An arginine on one of the target's helices is the most distinctive residue of this site, met in the starting design by an aspartate, a tyrosine and an asparagine from the antibody's light chain. The target is a bacterial helix-turn-helix transcriptional regulator, and the binder is an antibody Fv. Every structure and binding change here comes from a computational model, and none is measured.

Target: MNRRSGCKDARFSVLTPRERDVMAYVAMGKPNKIIAAELGVSQRTIEAHRARIFQKMRVRNAVELARRLLAP

Starting design: VH: QVQLQQSGPEDVKPGASVKISCKASGYSISSDYRRWNWVKQSPGKGLEWLAHIFIGNLTVYNPSLKSRATLTVDKSSSTVYLELRSLTSEDSSVYYCARDGGPQRSSDMFYWGQGTTVTVSS VL: DIVMTQTPSSLPVSLGDQASISCRSSQSLLGDDGYDALEWYLQKPGQSPKLLIYKASNRASGVPDRFSGSGSGTDFTLKISRVEAEDLGIYYCFQSNSYPLTFGAGTKLELK

The two are predicted to dock like this:
Amino acid sequence: MNRRSGCKDARFSVLTPRERDVMAYVAMGKPNKIIAAELGVSQRTIEAHRARIFQKMRVRNAVELARRLLAP
Amino acid sequence: QVQLQQSGPEDVKPGASVKISCKASGYSISSDYRRWNWVKQSPGKGLEWLAHIFIGNLTVYNPSLKSRATLTVDKSSSTVYLELRSLTSEDSSVYYCARDGGPQRSSDMFYWGQGTTVTVSS
Amino acid sequence: DIVMTQTPSSLPVSLGDQASISCRSSQSLLGDDGYDALEWYLQKPGQSPKLLIYKASNRASGVPDRFSGSGSGTDFTLKISRVEAEDLGIYYCFQSNSYPLTFGAGTKLELK
């Protein structure tokens, strides 16, 4: 039975390229300070991206986000 | 140090499928943070971004592919694949894989494969 | 889709000249993070593209300082202060602010 890759891909198409980069770090549980340093931006910027990612992905926190990324 | 080696040229008929490989050396894909891009260059036309993939098989495709493409990763062999289906003569191009430069470089496509020529002819 | 418009399409030069290439985007590339998601690539005949500039103005590792990028928002410029033979080829601007990611049509830097 074929996977529904289109549905999985559609979940992530709502994110901008920047938001998708931040999402990867957030889902791995990296602290905002580390993410900011890795991406060369301020922690305030990371906080804003996290809020938009959570809203767009319809999750409340990083644990729910990680669970969504691991779901089949 | 990171080097990307692509599979060799493909000569195929219209309607066929092709699967191009991009093998990384000097680096293990299990590192997980990297975006792997595919870029098309057709004769007389410039560069076109096709898709990228990163951790957990998270992919984004250019709508121009009309759902004819699939990106996959084999972590055990450090290889990324692009499969193109239902090929036409418009798909005749050079296909490049490219990995981002990582956090220190903050770039989209720093490491490039040598390109794979696909020729679709009847 | 964000359209990337490069001018000129062809730029004939003599070695040692200064060269200037323009790229305009149909939408702002300036993100909430305060940087422009604009890159410049050079492709020499028979070779893969090579990254020159990222975030509009940052030189990639190994790129000589005769290359400089400037601009913000929708208008960007790549300058080469003294063109060398190894600089000849096709220059592309590229945006990664919005999907799908898009290139400009290219500018061919060639000898007069």

Binder residues are marked HC (heavy chain) or LC (light chain) and numbered sequentially along each chain, without an antibody numbering scheme. The arginine is target R18. The starting design is the first running best.

## Variant 1

The swaps are HC Y33N + HC S106Y + LC D33G + LC Y99T. HC Y33 rests on target Y25 and M28 and hydrogen-bonds to K30, while HC S106 grazes target L39. LC D33 forms a salt bridge with target R18, and LC Y99 covers target T16 and P17.

This set is flagged as probably far looser than the running best. The model cannot place it reliably. Losing a salt bridge and aromatic packing together is a plausible cause, though no swap is isolated.

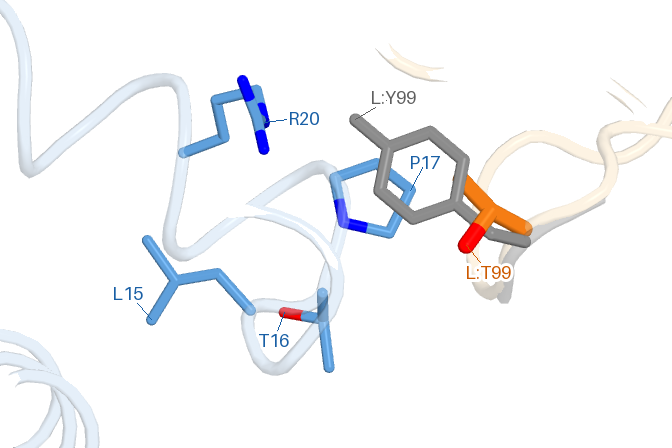
LC Y99T, laid onto the earlier design's pose, near target T16, P17 and R20, with the old side chain gray, the new one orange and target residues blue. In every panel, a dashed line is a polar contact in that particular model; the discussion ignores those that don't recur across predictions.

## Variant 2

LC A37P changes a CDR-L1 alanine that only brushes target R18.

Due to this swap, the predicted interaction is undermined. No dependable pose emerges. Proline restricts the backbone and may distort the loop that presents LC D32 and D33.

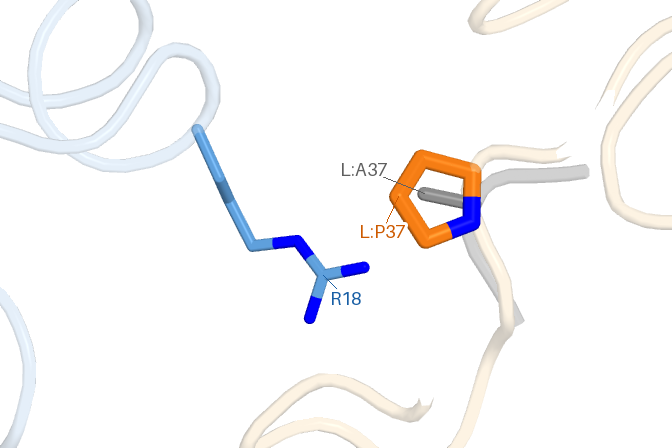
LC A37P beside target R18.

## Variant 3

This variant is HC R34E + HC F54L + LC D33N + LC Y35I. HC R34 grazes target Y25, and HC F54 lies against target R20 and A24. Both LC residues engage target R18, through a salt bridge and a backbone hydrogen bond respectively.

The mutant's predicted binding is greatly diminished, and its placement is uncertain. Asparagine keeps aspartate's shape without its charge, which may matter opposite R18, but the other swaps could contribute.

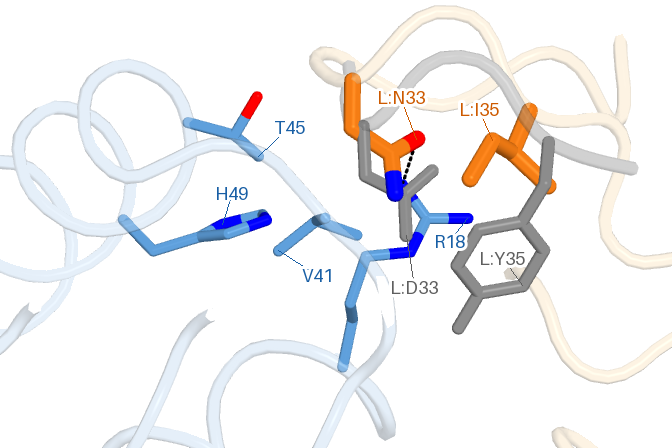
LC D33N + LC Y35I near target R18, V41, T45 and H49.

## Variant 4

HC G56L + HC V60A alters CDR-H2, where G56 has no lasting target contact and V60 leans on target R20.

Under this variant, interaction with the target is predicted to be strongly favoured, and it becomes the running best. HC L56 reaches target M28 and L69, while HC A60 only skims target D9 and R20. HC L58 gains R20, and LC D33 loses its packing against R18. Covering a hydrophobic patch and reducing bulk near R20 could both help.

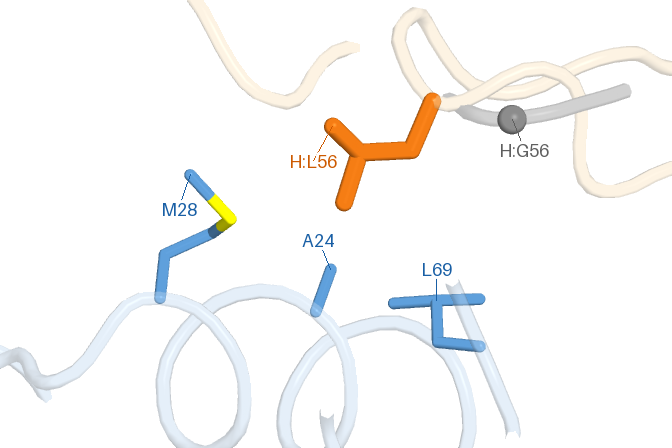
HC G56L with target A24, M28 and L69.

## Variant 5

In HC L58G + LC S96L, the old leucine nestles against target F12, R20 and M23, and the serine grazes target P17.

According to the prediction, this variant binds far worse than the running best. The pose moves, HC G58 only brushes target D9, and LC L96 adds no real contact. New hydrogen bonds to target Y25 and R18 do not compensate. The emptied hydrophobic site is the likeliest cause.

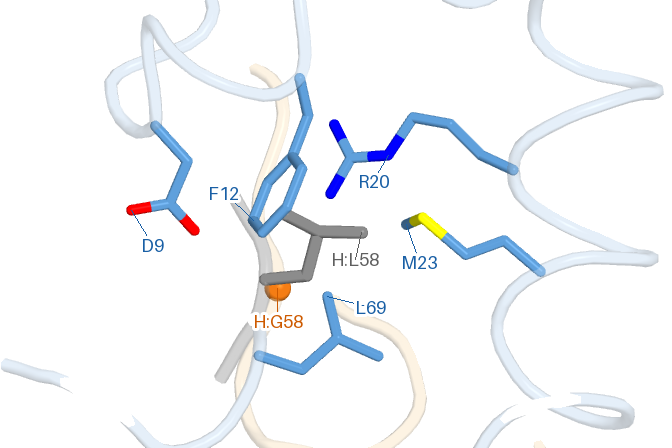
HC L58G with target D9, F12, R20, M23 and L69.

## Variant 6

The swaps are HC L58I + HC T59S + HC Q104K + LC A37V. HC L58 contacts target F12, R20 and M23, the HC T59 backbone bonds to R20, and HC Q104 rests on target G40. LC A37 makes no stable contact.

The set is flagged as probably tighter and becomes the running best. HC I58 meets target F12, M23 and L69, and HC S59 adds hydrogen bonds to target D9. HC K104 lies along target L39 and G40 and bonds to the A37 backbone, while LC V37 stays clear. The added polar contacts may explain the gain, but the credit belongs to the set.

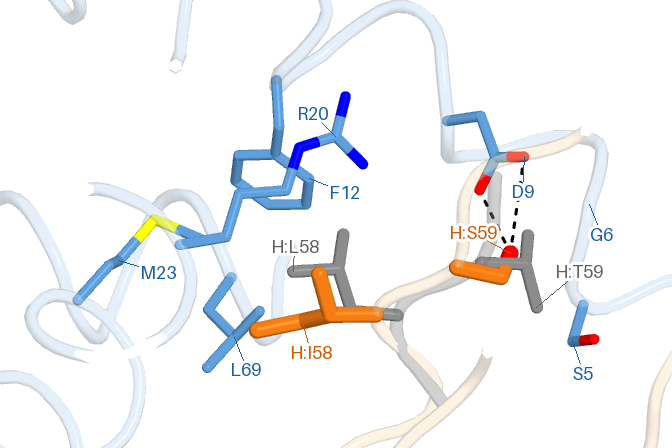
HC L58I + HC T59S with target D9, F12, R20, M23 and L69.

## Variant 7

HC A60R replaces an alanine in faint contact with target D9 and R20.

Due to the swap, the modelled interaction is severely undermined, and no trustworthy pose is found. A long, positive side chain may crowd this spot and repel R20. That fits alanine and valine both being accommodated here.

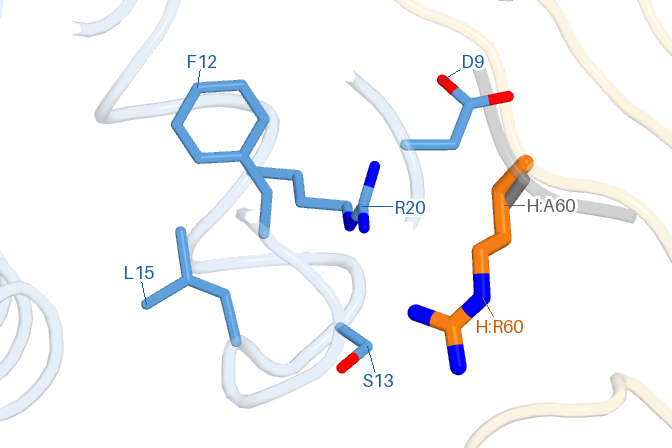
HC A60R near target D9, F12, S13, L15 and R20.

## Variant 8

This variant is HC Y33V + F54D + S59G + R105T. HC Y33 spans target A24, Y25, M28 and K30, HC F54 skims target R20 and A24, and HC S59 bonds to target D9 and R20. HC R105 pairs with target D21, bonds to Y25 and rests on L39.

The mutant's predicted binding is diminished. In a shifted pose, HC V33 keeps only Y25 and M28, HC D54 grazes A24, and HC G59 keeps only backbone bonds. HC T105 loses contact, and HC K104 releases target A37 and G40. The weakened CDR-H3 grip probably contributes.

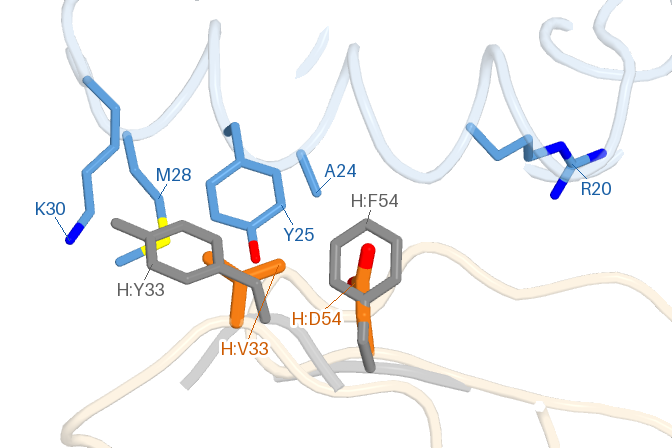
HC Y33V + HC F54D with target R20, A24, Y25, M28 and K30.

## Variant 9

LC L101F changes a CDR-L3 leucine that sits against target P17.

Under this variant, predicted binding is essentially unaffected, and the running best stands. The phenylalanine also meets P17. LC D32 trades its salt bridge with target R52 for contacts with T16 and R18, among other small rearrangements. Either hydrophobic side chain seems adequate here.

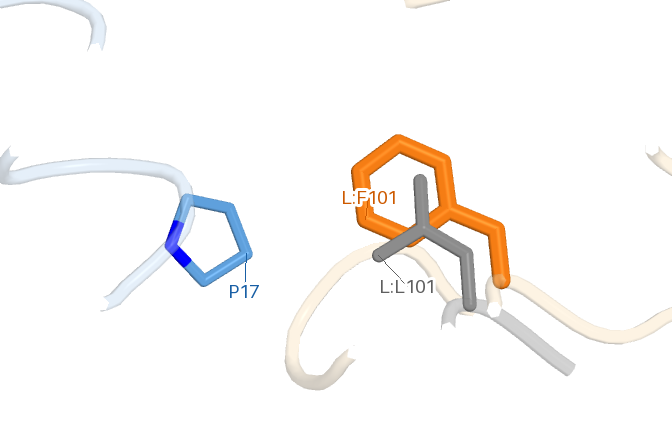
LC L101F beside target P17.

## Variant 10

HC K104Y replaces the lysine that bonds to the target A37 backbone and lies along L39 and G40.

According to the prediction, it binds worse than the running best. The tyrosine only skims target A37 and E38, and HC R35 loses target P17. A slender, flexible lysine probably reaches the backbone carbonyl at this helix end more easily than a rigid ring does.

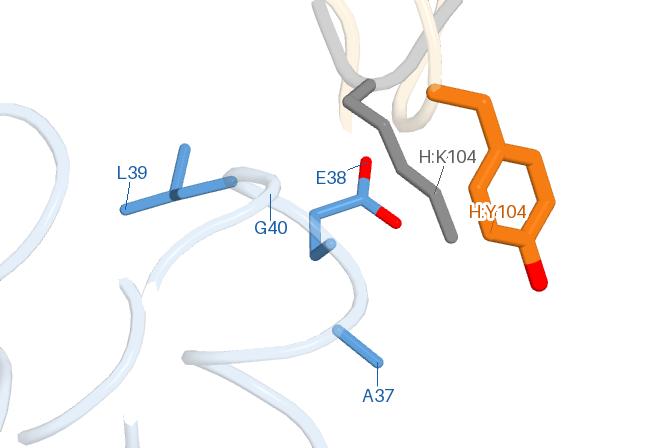
HC K104Y with target A37, E38, L39 and G40.

## Variant 11

HC F54N changes a phenylalanine that by now only brushes target R20 and A24.

The swap is flagged as probably tighter and is carried into the running best. HC N54 just grazes A24. HC I58 gains R20, while HC R35 and LC L101 lose their packing against target P17. The contacts do not clearly explain the gain, though removing an underused ring may let CDR-H2 settle.

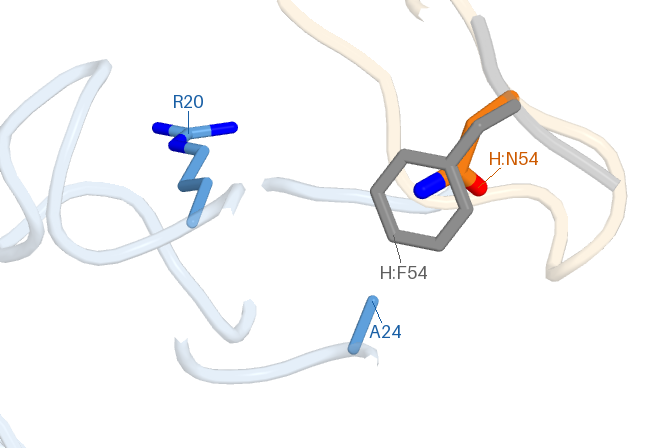
HC F54N with target R20 and A24.

## Variant 12

The swaps are HC Y33V + HC S59T + HC K104T + LC D32E. HC Y33 covers target A24, Y25 and M28, HC S59 bonds to target D9 and R20, and HC K104 holds target A37, L39 and G40. LC D32 pairs with target R52, close to the like-charged E19.

Due to these swaps, the predicted interaction is undermined. HC V33 keeps the same partners, and LC E32 keeps the salt bridge and the unfavourable neighbour. HC T59 loses D9 and HC T104 disengages, which makes them the likelier causes.

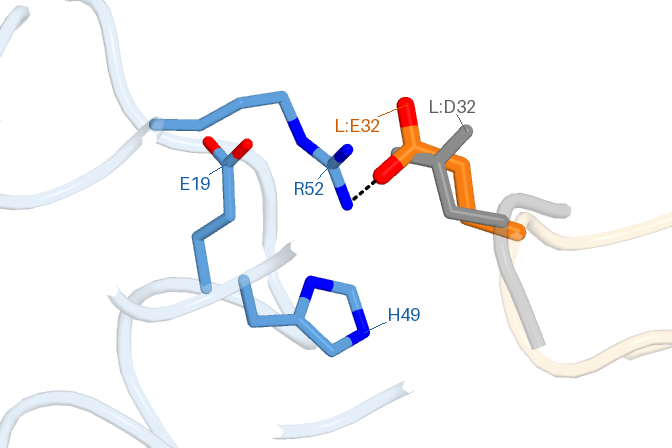
LC D32E with target E19, H49 and R52.

## Variant 13

HC N57D + HC G102S changes an asparagine that grazes target K8 and a glycine with no settled contact.

The mutant's predicted binding is diminished. Neither new residue engages the target. Despite new backbone bonds to target P17 and R18, HC K104 loses its bond to target A37, and HC R105 loses its bonds to target D21 and Y25. Replacing the glycine may reshape CDR-H3, though the pair is not separated.

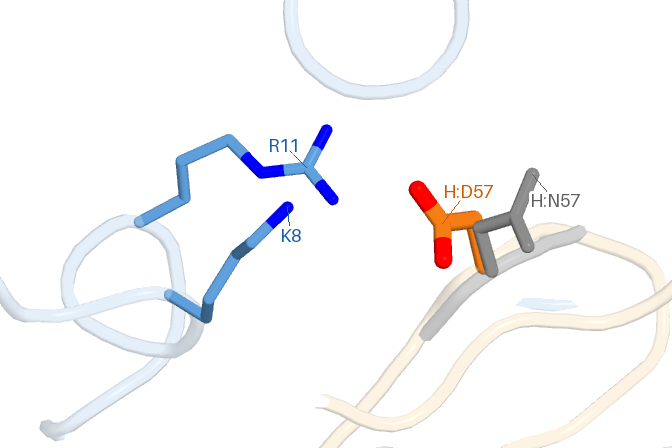
HC N57D near target K8 and R11.

## Variant 14

In HC R35K + LC Y99R, the old arginine pairs with target D21, and the tyrosine lies across target T16, P17 and R20.

Under this variant, interaction is predicted to be strongly disfavoured. HC K35 keeps the salt bridge. LC R99 pairs with target D9 but leaves T16 and P17 and brings positive charge near R20. The pose shifts, costing HC S59 and K104 hydrogen bonds. The new salt bridge apparently cannot offset these losses.

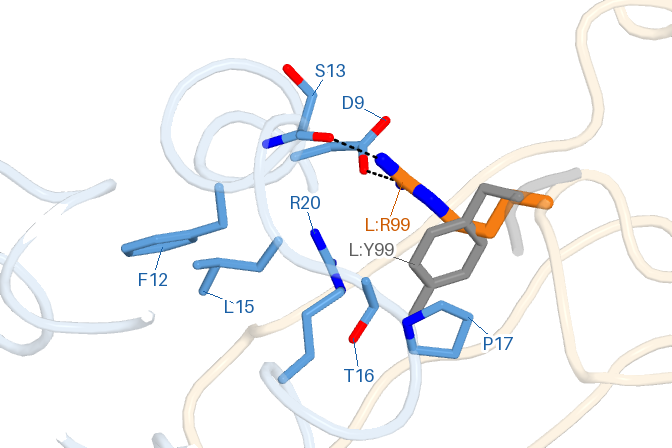
LC Y99R with target D9, S13, T16, P17 and R20.

## Variant 15

This variant is HC Y33W + HC N54T + HC S59P + LC D33A. HC Y33 covers target A24, Y25 and M28, HC N54 grazes A24, and HC S59 bonds to target D9 and R20. LC D33 pairs with target R18, bonds to H49 and touches V41.

According to the prediction, it binds far worse than the running best. HC W33 finds no new partner, and HC T54 makes no contact. HC P59, lacking a hydroxyl and a backbone NH, loses its bonds, as does LC A33. These polar losses probably dominate, even though HC D108 now pairs with R18.

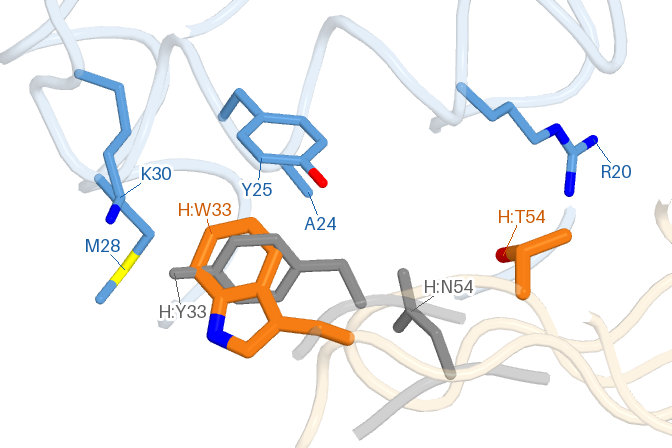
HC Y33W + HC N54T with target R20, A24, Y25, M28 and K30.

## Variant 16

The swaps are HC Y61D + HC R105F + LC D33Y + LC L101H. HC Y61 has no lasting contact, and HC R105 engages target D21, Y25 and L39. LC D33 holds target R18, V41 and H49, and LC L101 skims target P17.

The set is flagged as probably far looser than the running best. In a displaced pose, HC D61 brushes the target's N-terminal stretch, HC F105 disengages, and LC H101 meets P17. LC Y33 packs broadly but cannot form a salt bridge. Losing charge pairing with target R18, D21 and R52 likely outweighs the added packing.

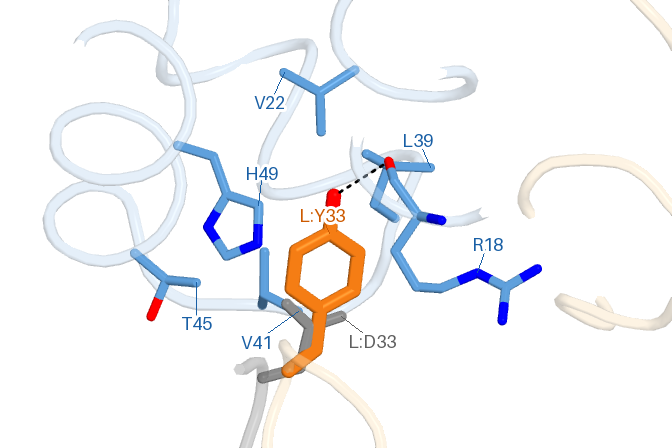
LC D33Y with target R18, V41, T45 and H49.

## Variant 17

This variant is HC I58L + HC K104R + HC R105S + LC D33R. HC I58 contacts target F12, R20, M23, A24 and L69. HC K104 and R105 both lie on target L39 and bond to A37 and D21 respectively. LC D33 pairs with target R18.

Due to these swaps, the predicted interaction is undermined. HC L58 loses only A24, but HC R104 and S105 both disengage. LC R33 keeps the bond to target H49 while placing like charge beside R18. Repulsion and the lost CDR-H3 contacts probably both contribute.

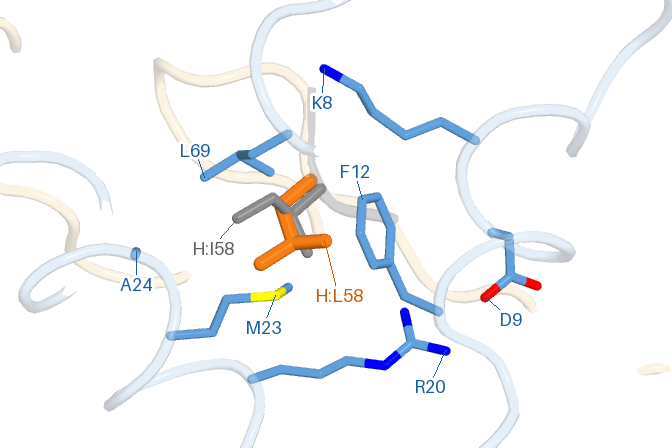
HC I58L with target F12, R20, M23, A24 and L69.

## The final design

The overall best is variant 11, which carries HC F54N + G56L + L58I + T59S + V60A + Q104K and LC A37V. It is predicted to bind far better than the start, with a confidently modelled interface.

Final design: VH: QVQLQQSGPEDVKPGASVKISCKASGYSISSDYRRWNWVKQSPGKGLEWLAHINILNISAYNPSLKSRATLTVDKSSSTVYLELRSLTSEDSSVYYCARDGGPKRSSDMFYWGQGTTVTVSS VL: DIVMTQTPSSLPVSLGDQASISCRSSQSLLGDDGYDVLEWYLQKPGQSPKLLIYKASNRASGVPDRFSGSGSGTDFTLKISRVEAEDLGIYYCFQSNSYPLTFGAGTKLELK

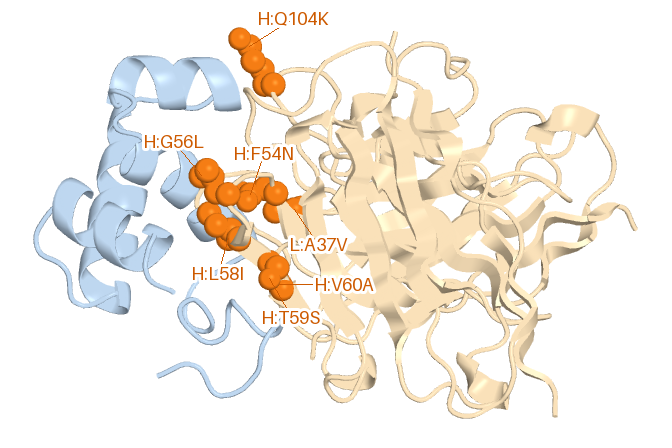
The whole final complex, with the target pale blue, the binder pale orange and side chains that differ from the start as orange spheres.

## What this target wants

The predictions favour aliphatic side chains at HC 56 and 58, covering target F12, M23, A24, M28 and L69. Around them, they favour asparagine over phenylalanine at HC 54, serine at HC 59 for target D9, and a small residue at HC 60. Tyrosines at HC 33 and LC 99 cover target Y25 and P17 respectively.

They also favour matched charges: HC R35 and R105 opposite target D21, LC D33 opposite R18, and LC D32 opposite R52, although variant 9 loses that last pairing without net cost. Every variant replacing LC D33 or HC R105 scores lower, always with other swaps present. Lysine is the preferred residue at HC 104, where it reaches the target A37 backbone, while LC 101 accepts leucine or phenylalanine.

Single swaps argue against arginine at HC 60, tyrosine at HC 104 and proline at LC 37. Combined swaps suggest also avoiding glycine at HC 58, proline at HC 59, changes to HC G102, and added positive charge beside target R18 or R20.